# Side-chain changes in a minibinder against a DUF1699 domain-containing protein

The surface that this binder covers on its target, a DUF1699 domain-containing protein, is formed by two helical stretches and the loop residues leading into them. It offers a hydrophobic patch of leucine, valine, isoleucine, alanine, phenylalanine and methionine, along with serine, asparagine and glutamine side chains that can form hydrogen bonds.

Target sequence: MKIRVVSSKNEIRSLKPDEKMVHLAFRPSNVDLLALLQRCPRLKLIQVPPSYKRTMSSAISVFLDMQGVEVVEGDVWGHRKDLDAYFTVHDQTVEDIRGMVGRGMPPEVMAAEVQKTAKLAPELIKYIARTMASA

Starting binder, 65 residues: SIEERLYQRALSEIREIAKKNGVDFDPVIDMVEKEHARIKSKRKKRIFLRAGVKLAKEIAEEAEQ

Modelled complex:
Amino acid sequence: MKIRVVSSKNEIRSLKPDEKMVHLAFRPSNVDLLALLQRCPRLKLIQVPPSYKRTMSSAISVFLDMQGVEVVEGDVWGHRKDLDAYFTVHDQTVEDIRGMVGRGMPPEVMAAEVQKTAKLAPELIKYIARTMASA
Amino acid sequence: SIEERLYQRALSEIREIAKKNGVDFDPVIDMVEKEHARIKSKRKKRIFLRAGVKLAKEIAEEAEQ
Repeated sequence: MKIRVVSSKNEIRSLKPDEKMVHLAFRPSNVDLLALLQRCPRLKLIQVPPSYKRTMSSAISVFLDMQGVEVVEGDVWGHRKDLDAYFTVHDQTVEDIRGMVGRGMPPEVMAAEVQKTAKLAPELIKYIARTMASA
Repeated sequence: SIEERLYQRALSEIREIAKKNGVDFDPVIDMVEKEHARIKSKRKKRIFLRAGVKLAKEIAEEAEQ
């Protein structure tokens, strides 16, 4: 599972149109979010900086919801964008989450367990789990 | 139709906000047009149009700073 790391608003215009998951390493404006949605019509997930969601207006939130885009707060700890534009959630981590979903593990317990071996945001872990339960 | 009138009214309002504030809302208008055509539910279309107008007002307010 790969998440495109975006470092600035100026980078949005260079994204591939088929990106499904992005991480914004900056606090986006409403204009930035619209540009992202226009550039990536297949987008499903936006990871934003911690505490950003408290600042989102109801208007942009409705807009994202209607387009099927989820917003999670998180970070990509230790990621070297100069080496790879994509942050990778390793296959073993994805399979571990799949097993936990199959056992009915509560989301909070699942996030804590996965974080023992992977540097992932709790909301991102819960998002991945939701994609497996709603298939 | 009622839905077409609501749609045209929302676009007119967004364009009016753009003129008053000197802001280029062509990206907002293009996205509203595209997504409104894709949404099938009349209720969701109406919610979306109201959100688009509100978002235009918020962006105009951001530009004043």

All structures and outcomes here are computed predictions, and none has been checked by experiment.

The binder meets the target with its second and third helices. From helix 2, M31 lies against target L37, Q38 and F63, and E35 hydrogen-bonds to target Q67. Helix 3 supplies the nonpolar F48, A51, L55 and I59, while its K54, E58 and E62 hydrogen-bond to target S58, S57 and N30, respectively. Each mutant is made from, and compared with, the current lead, meaning the best design so far.

## R38→W and L55→D

The pair R38→W and L55→D is predicted to be severely damaging. The mutant cannot be placed reliably on the target, so its contacts are unknown. In the starting design, binder R38 only grazes target Q67, whereas binder L55 nestles among target N30, L34, A59, I60 and F63. Burying a charged aspartate in such nonpolar surroundings is a likely cause, although the tryptophan may contribute. The starting design remains the current lead.

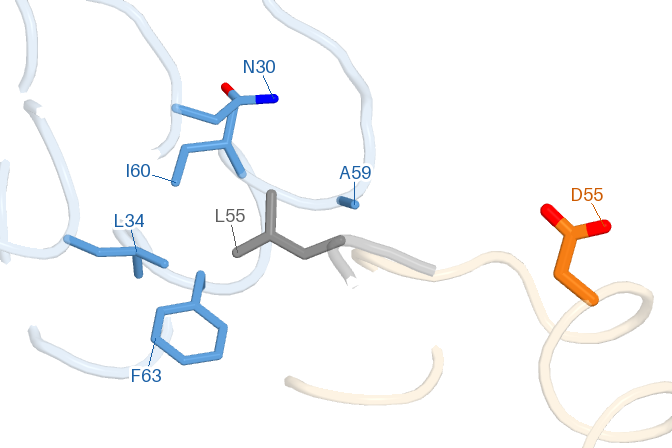
L55→D, with the mutant laid onto the earlier design's pose, showing the old side chain in gray, the new one in orange and target N30, L34, A59, I60 and F63 in blue. Only one of the repeated predictions is pictured each time, with dashes for its possible hydrogen bonds; only those that persist from model to model count as bonds in the text.

## V32→A

With V32→A in helix 2, the modelled interaction gets weaker. The valine brushes target F63, and alanine makes no lasting contact. Even this marginal residue may help fill the space beside the target's ring or support the binder's own packing. Valine stays.

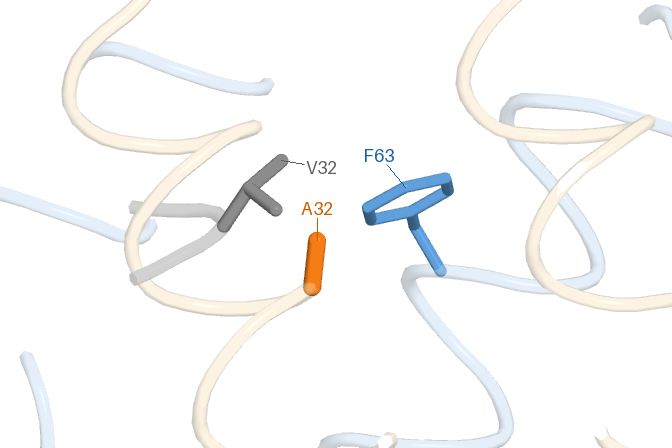
V32→A beside target F63.

## E35→F

E35→F, also in helix 2, comes out ahead in the prediction. Glutamate offers a hydrogen bond to target Q67, while phenylalanine rests against target F63, M66 and Q67. Covering this largely nonpolar surface appears to be worth more than the polar link it replaces. The mutant becomes the current lead.

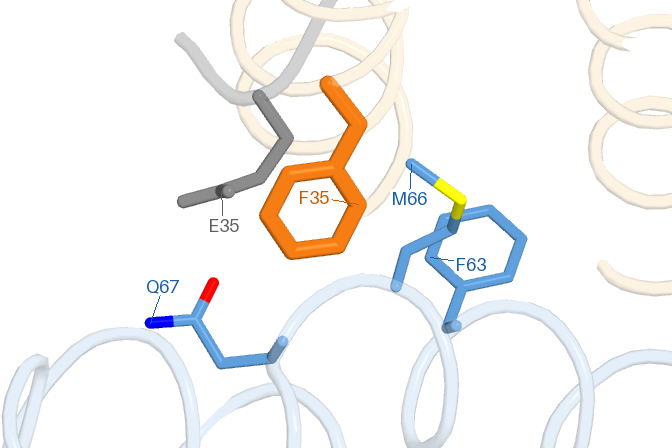
E35→F with target F63, M66 and Q67.

## D30→G

D30→G is predicted to be tolerated, with no clear gain or loss. The aspartate in helix 2 hydrogen-bonds to target Q38, and glycine leaves no stable contact. That bond seems to add little, as is common when water can satisfy both partners. The change is not carried forward.

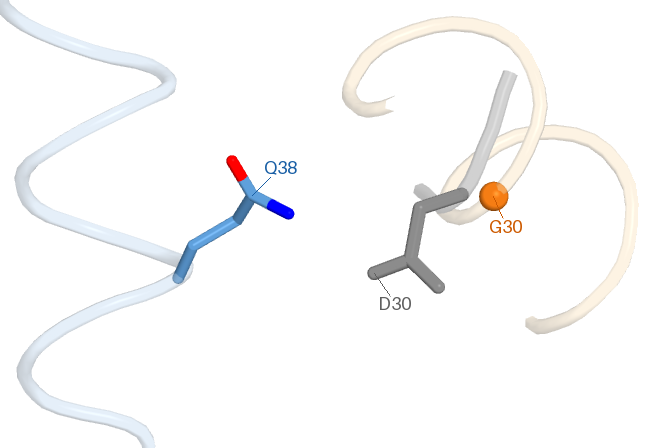
D30→G near target Q38.

## F48→L

After F48→L in helix 3, the modelled interaction gets much stronger. Leucine touches the same target residues as phenylalanine, F63 and M66, but new contacts appear elsewhere. Binder K34 hydrogen-bonds to target Q67, binder I47 meets target V62, and binder A51 reaches target A59. The smaller side chain plausibly lets both helices settle more snugly onto the patch. This mutant, carrying F35 and L48, is now the current lead.

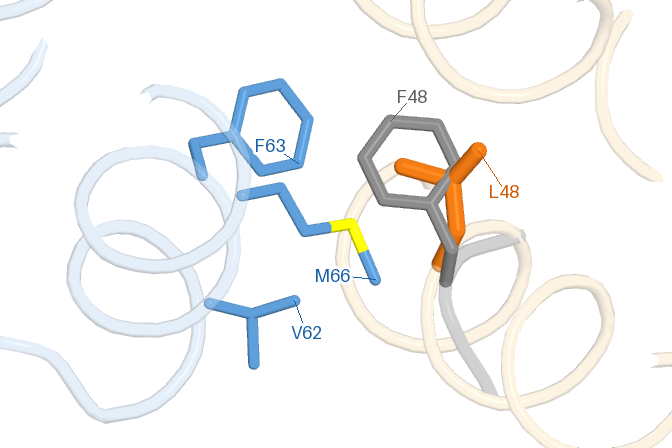
F48→L with target V62, F63 and M66.

## K34→M and K54→E

Combining K34→M with K54→E gives a mutant that is expected to be a weaker binder. In helix 2, methionine only skims target Q67, where lysine makes a hydrogen bond. In helix 3, glutamate stays against target A59 but lacks the bond to target S58, and binder A51 also loses target A59. Either missing hydrogen bond could matter, and their effects cannot be separated here. Both lysines are retained.

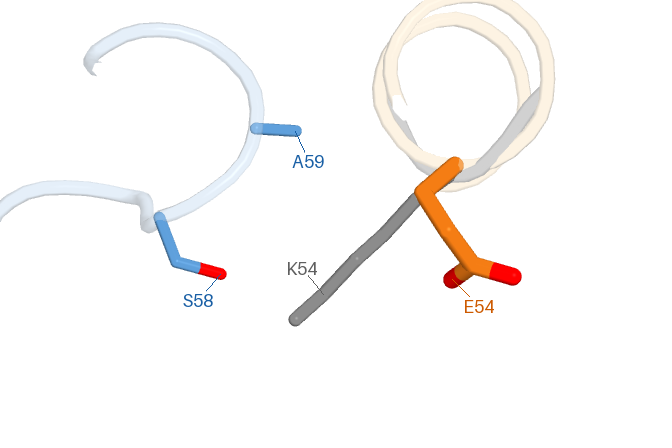
K54→E beside target S58 and A59.

## K34→I and A51→R

K34→I together with A51→R comes out far behind in the prediction. Isoleucine cannot keep the hydrogen bond to target Q67. In helix 3, A51 sits against target A59, V62 and F63; arginine keeps A59 and V62 but loses F63, and binder I47 parts from target V62. A long, charged side chain may wedge the surfaces apart where alanine fits, though both changes could share the cost. Neither is kept.

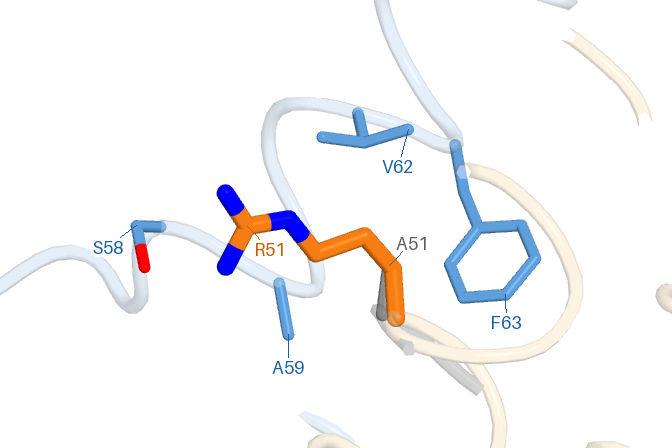
A51→R among target S58, A59, V62 and F63.

## R38→H

R38→H leaves the modelled interaction about as it is. The arginine in helix 2 hydrogen-bonds to the backbone of target M66, while the shorter histidine has no persistent partner on the target. This backbone bond therefore looks dispensable. The current lead keeps its arginine.

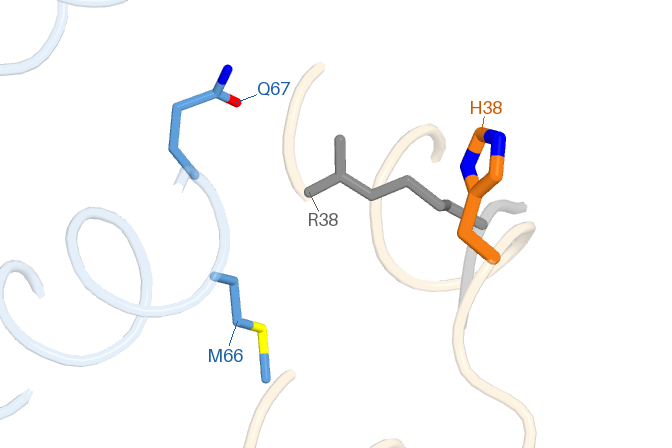
R38→H near target M66 and Q67.

## F35→E

F35→E, which restores the starting residue, is inferior by the score. Glutamate regains its hydrogen bond to target Q67 but gives up the ring's packing against target F63, M66 and Q67, and binder K34 loses its own bond to that glutamine. The preference for phenylalanine over glutamate thus holds with either F48 or L48 in the binder. F35 stays.

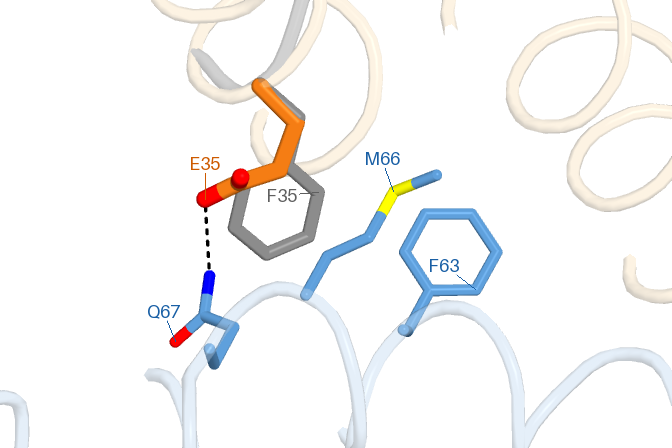
F35→E with target F63, M66 and Q67.

## V28→L

The V28→L mutant comes out level with the current lead in the prediction. In that design the helix 2 valine makes only glancing contact with target L34 and F63. Leucine engages both more fully, but binder E58 loses a hydrogen bond to target N30. The gain and loss may offset each other, and valine is retained.

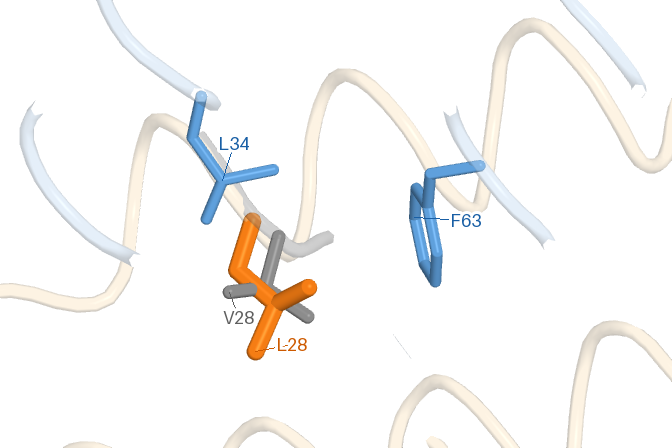
V28→L beside target L34 and F63.

## K54→M and E58→S

With K54→M and E58→S, one turn apart on helix 3, the modelled interaction gets much weaker. Lysine bonds to target S58 and leans on target A59, whereas methionine hardly reaches either. Glutamate bonds to target N30 and S57, whereas the short serine only grazes N30. This group of polar contacts appears important, although the share of each change is unknown. The current lead is unchanged.

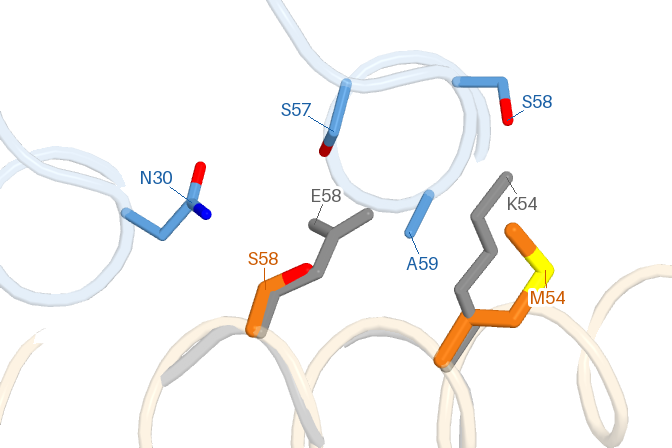
E58→S and K54→M with target N30, S57, S58 and A59.

## S12→A and F35→L

S12→A plus F35→L is predicted to be tolerated, without a clear advantage. Binder position 12, in helix 1, has no regular contact with the target in either form. Leucine at 35 covers target F63, M66 and Q67 as phenylalanine does, suggesting that an aromatic ring is not essential. Binder K44 and I47 gain contact with target M66, while binder K34 loses its bond to target Q67 and binder A51 loses target A59. Neither change is adopted.

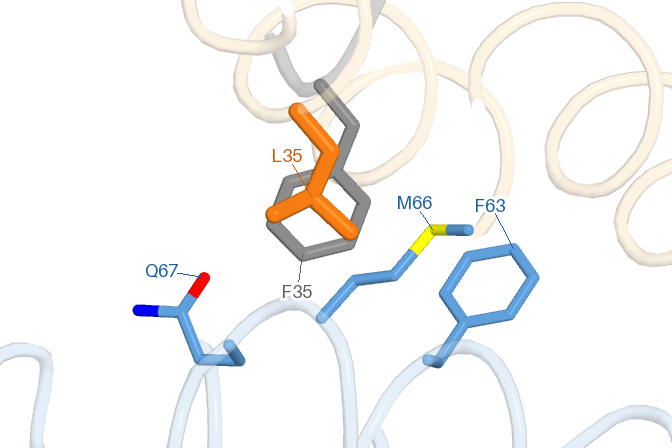
F35→L with target F63, M66 and Q67.

## F35→Y and L55→W

The combination of F35→Y and L55→W is predicted to be damaging. Tyrosine keeps target M66 and Q67 but loses F63. Tryptophan retains the leucine's neighbours and adds a hydrogen bond to target N30. Binder V28 gains target L34, and binder E62 meets target S29 and bonds to the backbone of target V31. However, the bonds from binder K34 to target Q67 and binder E58 to target N30 disappear.

New contacts need not mean a better fit: the larger side chains may displace more useful interactions. The current lead keeps F35 and L55.

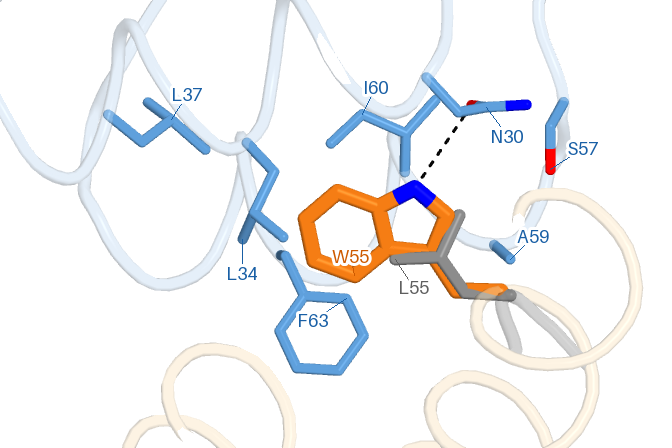
L55→W among target N30, L34, L37, S57, A59, I60 and F63.

## F25→L and E64→K

The mutant carrying F25→L and E64→K is expected to be a stronger binder. Position 25 lies in a binder loop and position 64 near the end of helix 3. Neither makes sustained contact with the target before or after, so the contacts do not explain the result. An effect on the binder's fold or charge is possible. Both changes pass into the current lead.

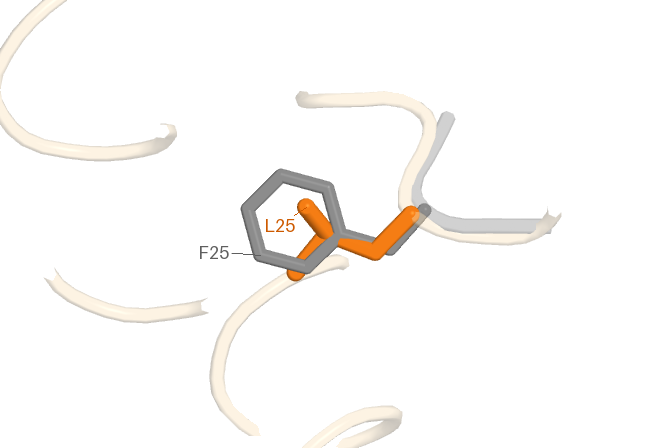
F25→L, with no target residue close enough to be drawn.

## E62→R

E62→R makes little difference to the prediction. The glutamate, late in helix 3, hydrogen-bonds to target N30, and arginine holds no stable contact. Losing the bond and reversing the charge seem to cost little, perhaps because binder E58 also bonds to that asparagine. Glutamate stays.

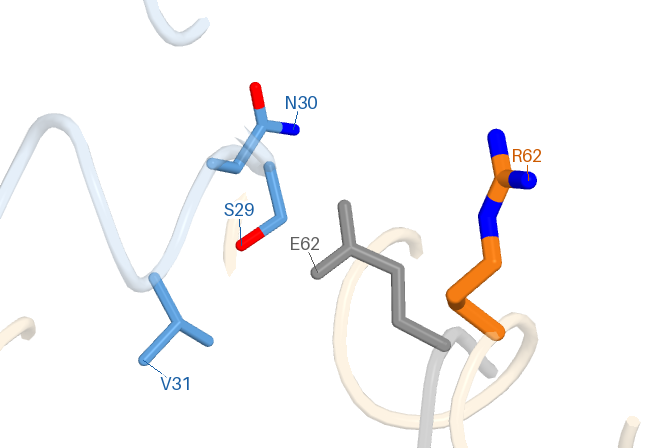
E62→R near target S29, N30 and V31.

## G52→S and E62→D

G52→S with E62→D is neither superior nor inferior by the score. In helix 3, serine rests against target F63, which glycine scarcely touches, but binder L48 loses target M66 and binder A51 loses target F63. Packing seems to be redistributed with no net benefit. Aspartate drops the bond to target N30, again suggesting that this bond is optional. Neither change is kept.

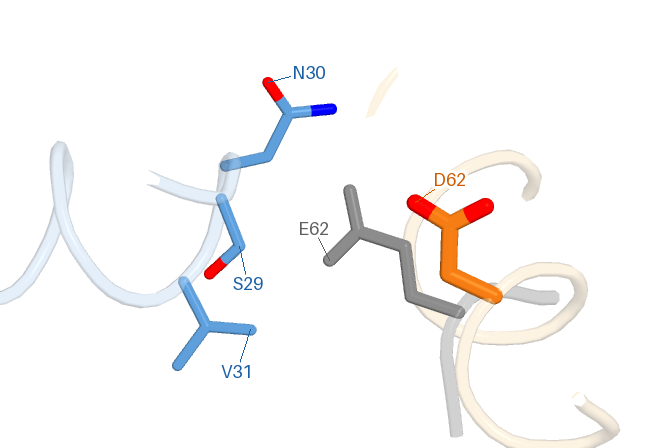
E62→D near target S29, N30 and V31.

## I47→V and A51→I

I47→V and A51→I, both in helix 3, are together predicted to be highly damaging. Valine no longer reaches target V62, while isoleucine at 51 keeps the alanine's neighbours, target A59, V62 and F63. Contact with target Q38 passes from binder M31 to binder P27, hinting at a shifted pose. Crowding at 51, lost packing at 47, or both could be responsible. The current lead stands.

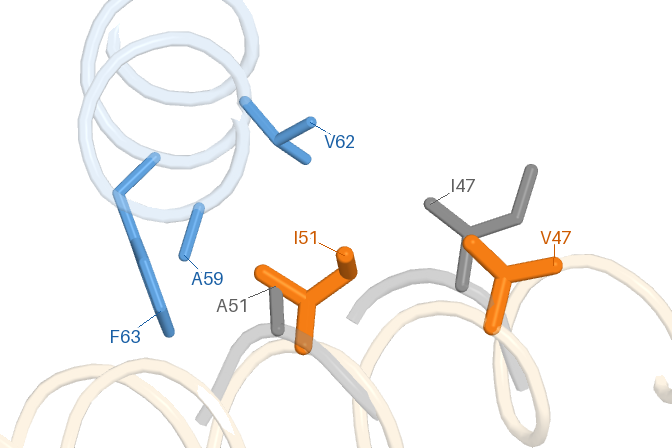
A51→I and I47→V with target A59, V62 and F63.

## The design with F25→L, E35→F, F48→L and E64→K

The best design overall carries these four changes. It comes out far ahead of the starting design in the prediction, and its interface is modelled with confidence.

Final sequence: SIEERLYQRALSEIREIAKKNGVDLDPVIDMVEKFHARIKSKRKKRILLRAGVKLAKEIAEEAKQ

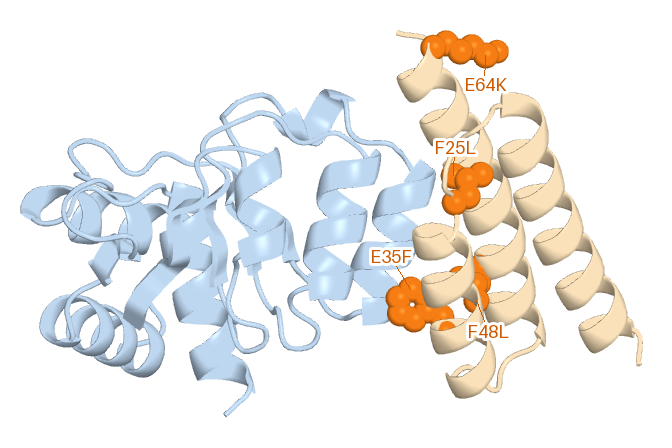
The whole final complex, with the target in pale blue, the binder in pale orange and the side chains that differ from the start as orange spheres.

## What this target wants from a binder

The predictions favor nonpolar side chains of the right size around target F63 and M66. At binder position 35, phenylalanine beats glutamate, and leucine appears to serve about as well. At binder position 48, leucine is much better than phenylalanine, and at 32 valine is better than alanine. Binder M31 and I59 extend the packing, though neither is varied here.

Along binder helix 3, the favored arrangement keeps I47 against target V62, a small alanine at 51, and leucine at 55 among target L34, A59, I60 and F63. Beside this core, it keeps long polar side chains: binder K54 for target S58, binder E58 for target N30 and S57, and, less certainly, binder K34 for target Q67. These preferences are inferred from paired changes. By contrast, the hydrogen bonds from binder D30, R38 and E62 can each be lost at little predicted cost. Away from the interface, binder L25 and K64 are favored as a pair.

The predictions argue against bulk at binder position 51, a charge or a very large ring at 55, and removing the hydrogen bonds at 54 and 58 together. They favor a close nonpolar fit over the target's helices, with polar partners for target N30, S57 and S58 alongside it.